Target, a NIPSNAP family protein from Chryseobacterium: MYEIPKENKQVFLDRFRDHALRIMKKYGFTIVSIWESEFKDKTEFVYLLEWKDEATMKTAWEGFMADQEWKEIKARTARQYGNFVNEIEDRTLKLTGFSPEKKLLK

Starting nanobody, numbered sequentially along its chain: QVQLQESGGGLVQAGGSLRLSCAASGRTSRLRSVGWFRQAPGKEREFVATVIRFIDLIVYADFVKGRFTLSRDNAKNMVYLQMNSLKPEDTAVYYCGAARDFDVDDDDALWNYWGQGTQVTVSS

Every structure and binding outcome here was computed, and none was measured.

The first variant changed the binder from F to Y at position 54, in CDR2, where the ring had rested against target W61 and D90. Under this replacement, predicted affinity moved downward, and the starting design remained the baseline. The variant could not be placed reliably on the target. The added hydroxyl may have been hard to accommodate.

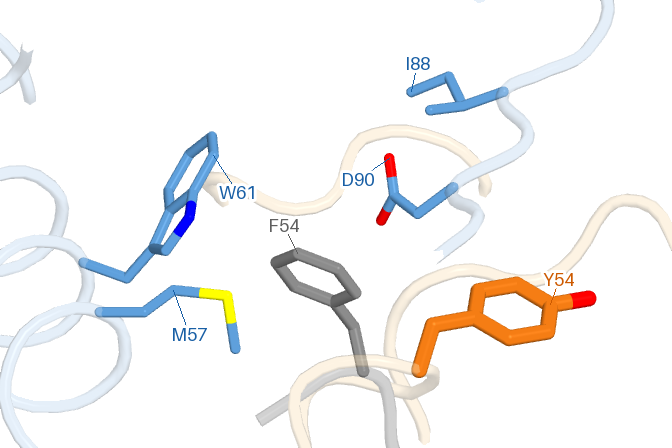
F to Y at position 54 near target W61 and D90, with the old side chain gray, the new one orange and target residues blue. In every panel, a dashed line is a polar contact in that particular model; only those that persist from model to model count as bonds in the text.

Two CDR3 replacements followed, D to V at position 103 and N to D at position 112. D103 had touched target M65, hydrogen-bonded to W70 and formed a salt bridge with K74, while N112 had grazed target N83. The model said the pair strengthened the interface, and it became the baseline. V103 made no lasting contact, but D112 hydrogen-bonded to target N83. Binder R100 rearranged its hydrogen bonds to include the target N83 backbone, and binder D101 left target I88 and paired with K74. These shifts may have outweighed the lost contacts, though neither replacement could be credited alone.

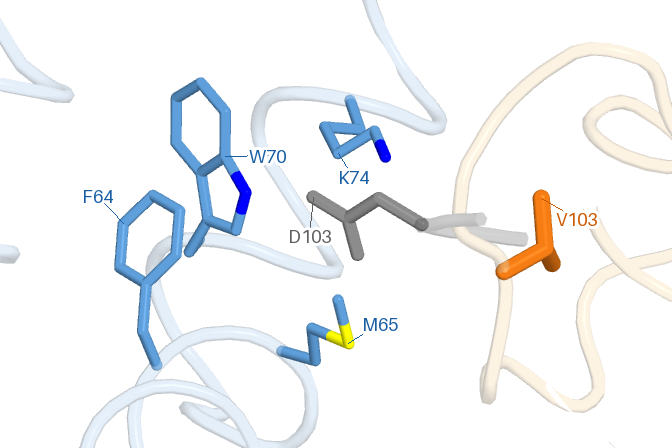
D to V at position 103 near target M65, W70 and K74.

The next variant combined L to R at position 57, F to M at position 102 and L to Y at position 110. L57 had touched target E62, F102 had sat against target W61, M65 and I88, and L110 had lain along target K74, A75 and A78. With these replacements, the modelled binder appeared to bind far less tightly, and they were dropped. No dependable complex emerged. Losing an aromatic ring from a hydrophobic patch was one possible cause.

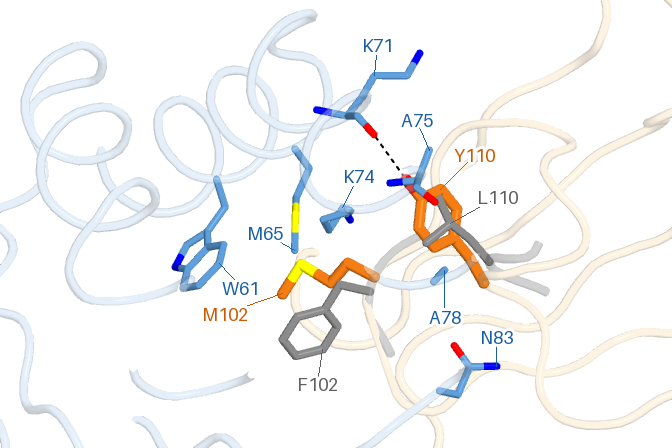
F to M at position 102 and L to Y at position 110 near target W61, M65, K74 and A78.

Then came R to K at position 32, in CDR1, with L to I at position 57 and A to V at position 109. R32 had hydrogen-bonded to the target I88 backbone, L57 had touched target E62, and A109 had met target A78 and N83. If these replacements were made, binding was predicted to be better, and all three entered the baseline. K32 kept its hydrogen bond and added a salt bridge to target D90. I57 reached target K58, W61, E62 and M65, and V109 extended to target A75 and R79. Both beta-branched side chains probably fitted the helical surfaces more closely.

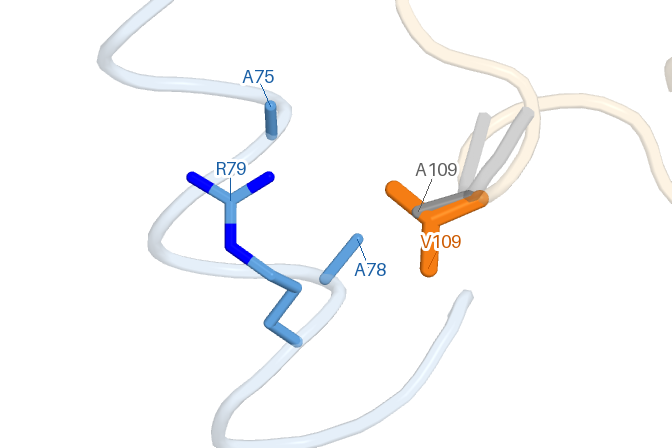
A to V at position 109 near target A75, A78 and R79.

D to E at position 106 was paired with W to Y at position 111. D106 had touched target K71 and formed a salt bridge with K74, and W111 had brushed target N83. Under this pair, computed affinity fell, so the baseline stood. Y111 stayed peripheral, E106 found no stable partner, and binder R30 lost its salt bridge to target E87. The longer acid may have carried its charge out of position.

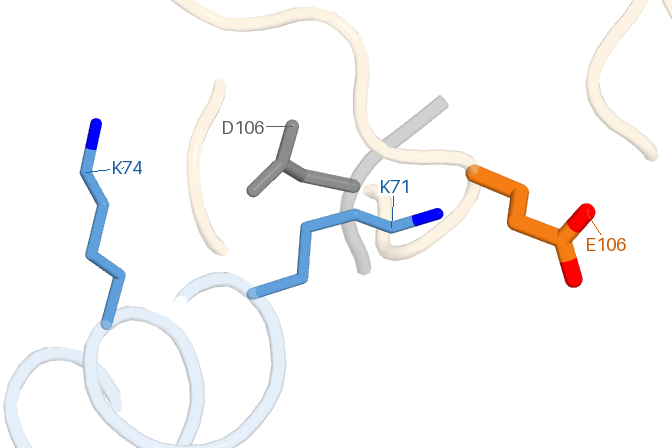
D to E at position 106 near target K71 and K74.

Another variant carried F to I at position 54, D to Q at position 105 and L to Q at position 110. F54 had contacted target W61 and D90, D105 had paired with target K71, and L110 had covered target K74, A75 and A78. The model said the set greatly weakened the interface, and it was discarded. I54 kept only target W61, Q105 traded the salt bridge for a hydrogen bond to the target K71 backbone, and Q110 lost target A75. Reduced nonpolar contact and the missing charge could both have contributed.

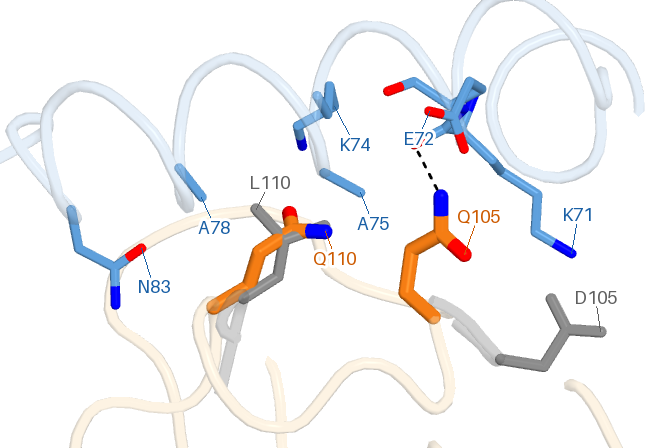
L to Q at position 110 and D to Q at position 105 near target K71, K74 and A78.

Three CDR3 acids were changed together: D to F at position 101, D to E at position 105 and D to A at position 107. D101 had touched target V85, and the others had formed salt bridges with target K71 and R79, respectively. With these changes, predicted binding was much looser, and the baseline was kept. The binding geometry was uncertain, but removing negative charge beside a basic helix was a plausible cost.

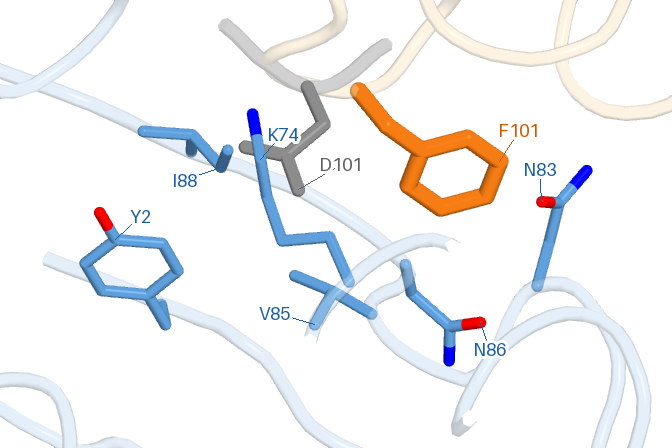
D to F at position 101 near target K74, V85 and I88.

D to P at position 101 was tried alone, again replacing the aspartate beside target V85. If proline was introduced, binding was expected to be far poorer, so D101 stayed. The model settled on no reliable arrangement. Proline removes both the charge and the backbone NH, and it may have distorted CDR3.

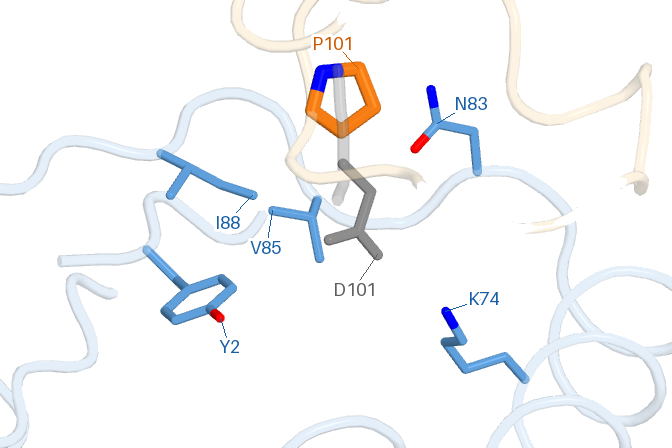
D to P at position 101 near target K74, V85 and I88.

The following variant joined D to E at position 105 with L to D at position 110. D105 had paired with target K71, and L110 had leaned on target K74, A75 and A78. Under these replacements, predicted affinity dropped sharply, and neither was kept. No trustworthy contacts could be read. As with glutamine earlier, a polar residue at 110 probably suited the target's alanines poorly, although position 105 changed both times.

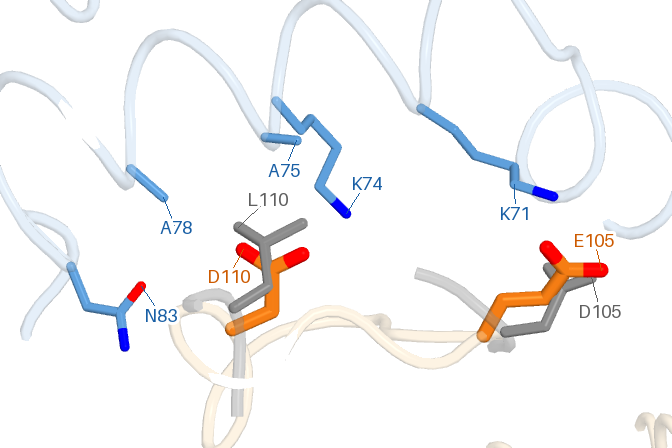
L to D at position 110 and D to E at position 105 near target K71, A75 and A78.

F to I at position 54 returned with V to T at position 104. F54 had touched target W61 and D90, and V104 had touched target M65. The model said this weakened the interface, leaving the baseline unchanged. I54 again lost target D90, and T104 hydrogen-bonded to the target M65 backbone in place of packing. Either loss of contact might have been responsible.

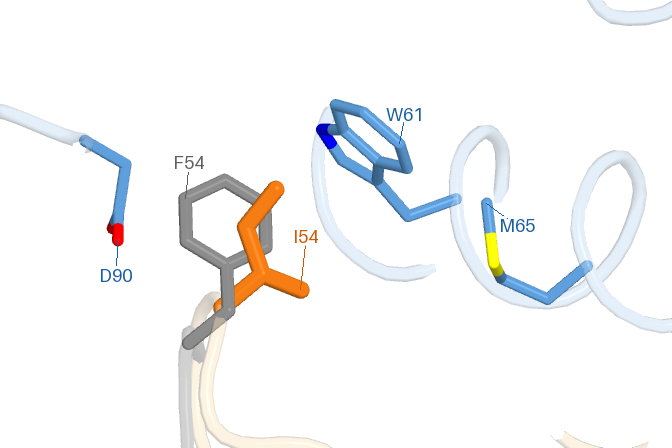
F to I at position 54 near target W61, M65 and D90.

F to Y at position 102 altered the ring lying against target W61, M65 and I88, in a residue whose backbone hydrogen-bonded to target K74. With tyrosine, the modelled binder appeared to bind more tightly, and this became the baseline. Y102 retained those contacts and added a hydrogen bond to target D90. The hydroxyl had apparently found a polar partner at the edge of the hydrophobic patch.

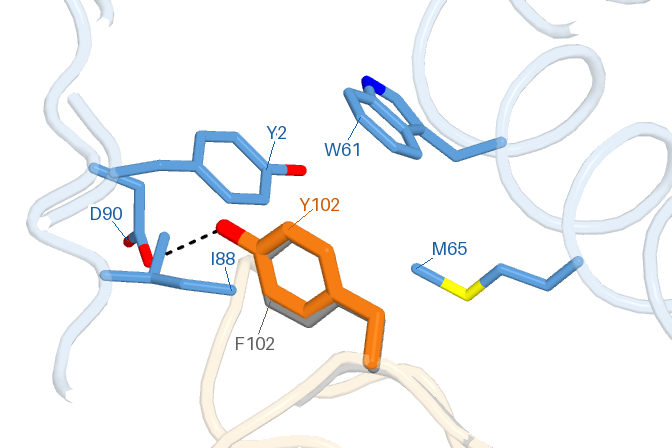
F to Y at position 102 near target W61, M65, I88 and D90.

Next were I to L at position 57, Y to F at position 102 and V to Y at position 104. I57 had spanned target K58, W61, E62 and M65, Y102 had bonded to target D90, and V104 had touched target M65. If all three were made, predicted binding was poorer, and the baseline held. L57 reached only target E62, and F102 lacked the bond to target D90. A new contact between Y104 and target A66 seemingly did not compensate.

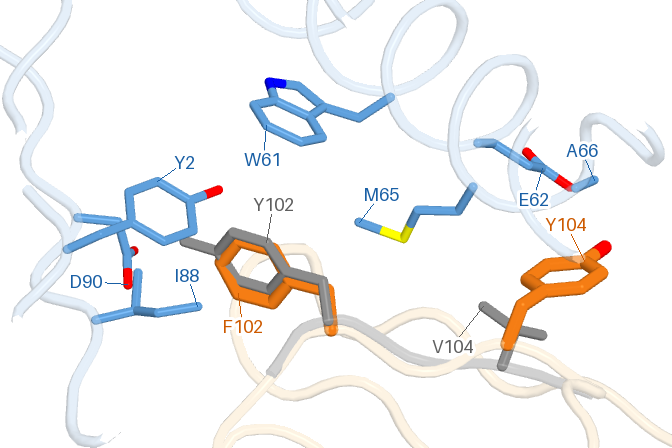
Y to F at position 102 and V to Y at position 104 near target M65, A66 and D90.

I to L at position 52 was combined with Y to D at position 102 and W to L at position 111. I52 had touched target M65, Y102 had covered the patch around it, and W111 had skimmed target N83. Under this combination, computed affinity moved far downward, and it was set aside. The binder had no well-defined placement. Putting a short acid where the ring had met hydrophobic residues was the likeliest cause, though it was not isolated.

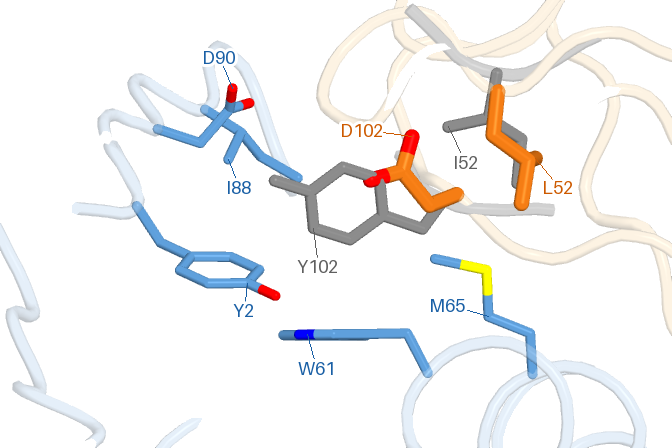
Y to D at position 102 and I to L at position 52, laid onto the baseline's pose near target W61, M65 and I88.

R to K at position 30 changed a CDR1 residue that had formed a salt bridge with target E87. The model said this left the interface about as strong, and the baseline kept arginine. K30 still touched target E87 without the bridge, suggesting that this ion pair contributed little.

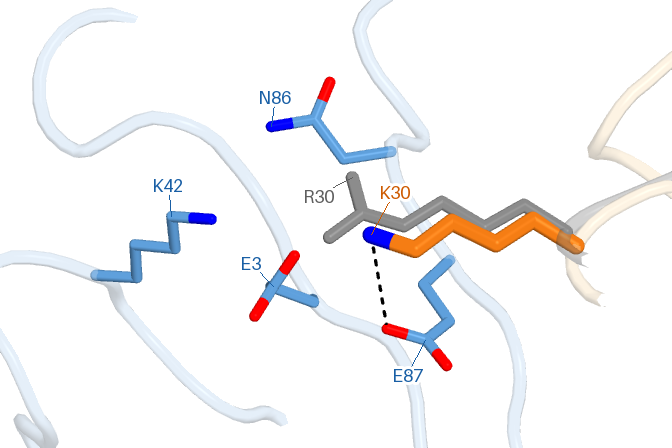
R to K at position 30 near target N86 and E87.

Y to F at position 102 was then paired with D to G at position 112. The old side chains had hydrogen-bonded to target D90 and N83, respectively. With this pair, the binder was predicted to hold far less tightly, and the baseline stood. Both bonds vanished, as did the link from binder R100 to target N83 and the salt bridge from binder D106 to target K74. The drop exceeded the earlier gap between F102 and Y102, which implicated the glycine.

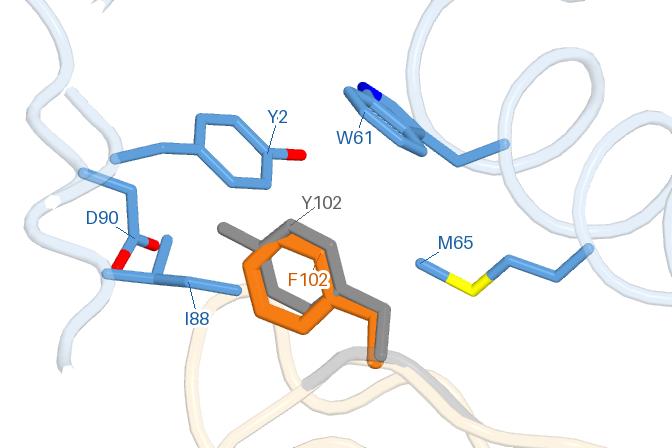
Y to F at position 102 near target W61, I88 and D90.

D to H at position 112 replaced the same partner of target N83 on its own. If histidine was used, binding was expected to be much poorer, so D112 remained. H112 still hydrogen-bonded to target N83 and also reached the V85 backbone, so its own contacts did not explain the loss. However, binder R100 gave up its bonds to target N83 and N86 for its original bond to the N86 backbone. D112 may have helped to orient that arginine.

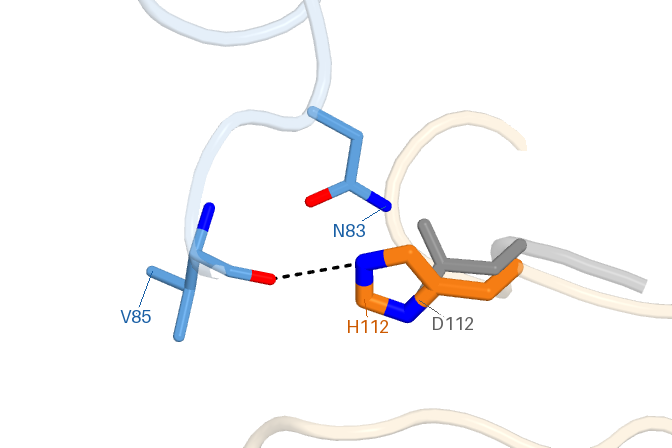
D to H at position 112 near target N83 and V85.

Another variant made I to L at position 57 and D to E at position 106. I57 had contacted target K58, W61, E62 and M65, and D106 had paired with target K74. Under these replacements, predicted affinity declined, and neither was adopted. L57 again kept only target E62. E106 switched to target K71, which lost its bridge to binder D105. Thinner packing and competition between the acids were both plausible reasons.

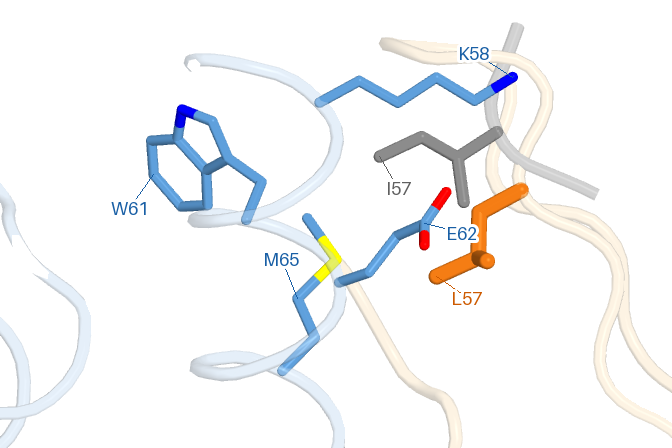
I to L at position 57 near target K58, W61, E62 and M65.

V to W at position 109 replaced a residue that had sat against target A75, A78 and R79, its backbone hydrogen-bonded to N83. The model said tryptophan weakened the interface, so valine stayed. W109 kept the packing but lost the backbone bond, and binder I57 lost target M65. The large ring may have nudged the binder out of position.

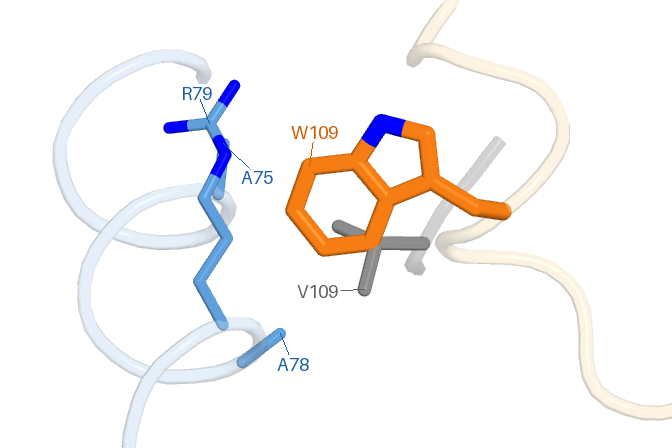
V to W at position 109 near target A75, A78 and R79.

I to L at position 57 was also tested with V to L at position 104 and W to Y at position 111. I57 had lain along the target helix from K58 to M65, V104 had touched target M65, and W111 had grazed target N83. With this set, the modelled binder appeared to bind much less tightly, and the baseline was retained. L57 shrank back to target E62, L104 added target A66, and Y111 remained marginal. Binder R30 left target E87, and binder D101 shifted from target V85 to K74 and I88. These contacts did not clearly explain the size of the drop.

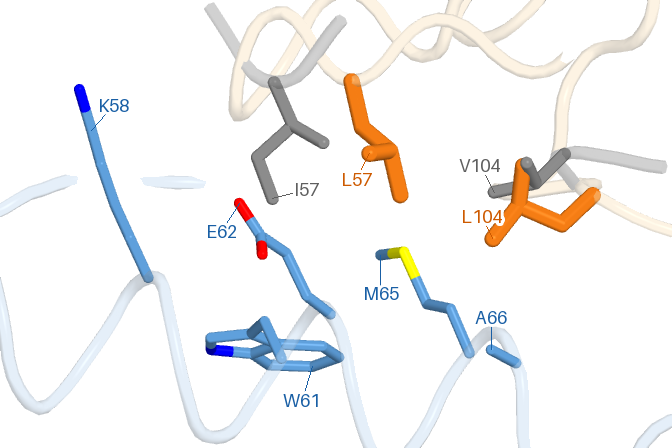
I to L at position 57 and V to L at position 104 near target W61, E62, M65 and A66.

The best design overall was the last baseline: QVQLQESGGGLVQAGGSLRLSCAASGRTSRLKSVGWFRQAPGKEREFVATVIRFIDIIVYADFVKGRFTLSRDNAKNMVYLQMNSLKPEDTAVYYCGAARDYVVDDDDVLWDYWGQGTQVTVSS

It carried K32, I57, Y102, V103, V109 and D112 as its replacements. It was predicted to bind far better than the starting nanobody, with moderate confidence in the modelled interface.

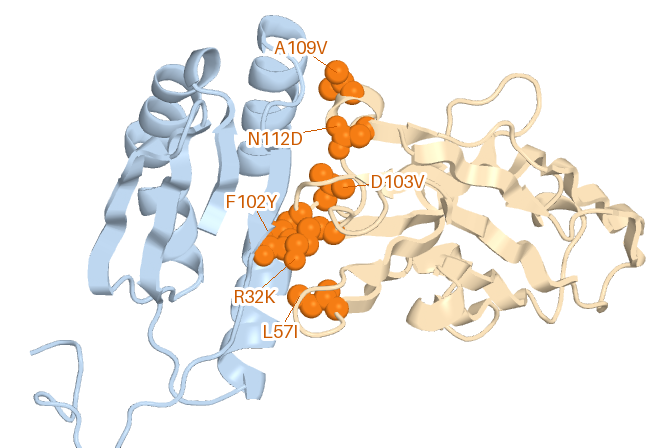
The final complex, with the target pale blue, the binder pale orange and side chains that differ from the start as orange spheres.

The predictions favored a binder that covered the target's hydrophobic patch of W61, M65 and I88 with an aromatic ring at position 102, preferably a tyrosine able to reach target D90. Binder F54 and beta-branched I57 supported it from CDR2. Against target A75 and A78, they favored moderately sized aliphatic residues, V109 and L110. The preferred polar contacts came from binder aspartates 105, 106 and 107 facing target K71, K74 and R79, from binder K32 facing target D90, and from binder D112 and R100 at target N83. Several of these preferences rested only on combined replacements, and position 30 accepted either arginine or lysine.

Single replacements argued against tyrosine at binder position 54, proline at 101, tryptophan at 109 and histidine at 112. Less directly, the predictions disfavored leucine at 57, a nonaromatic residue at 54 or 102, glutamate at 106, a polar residue at 110 and glycine at 112.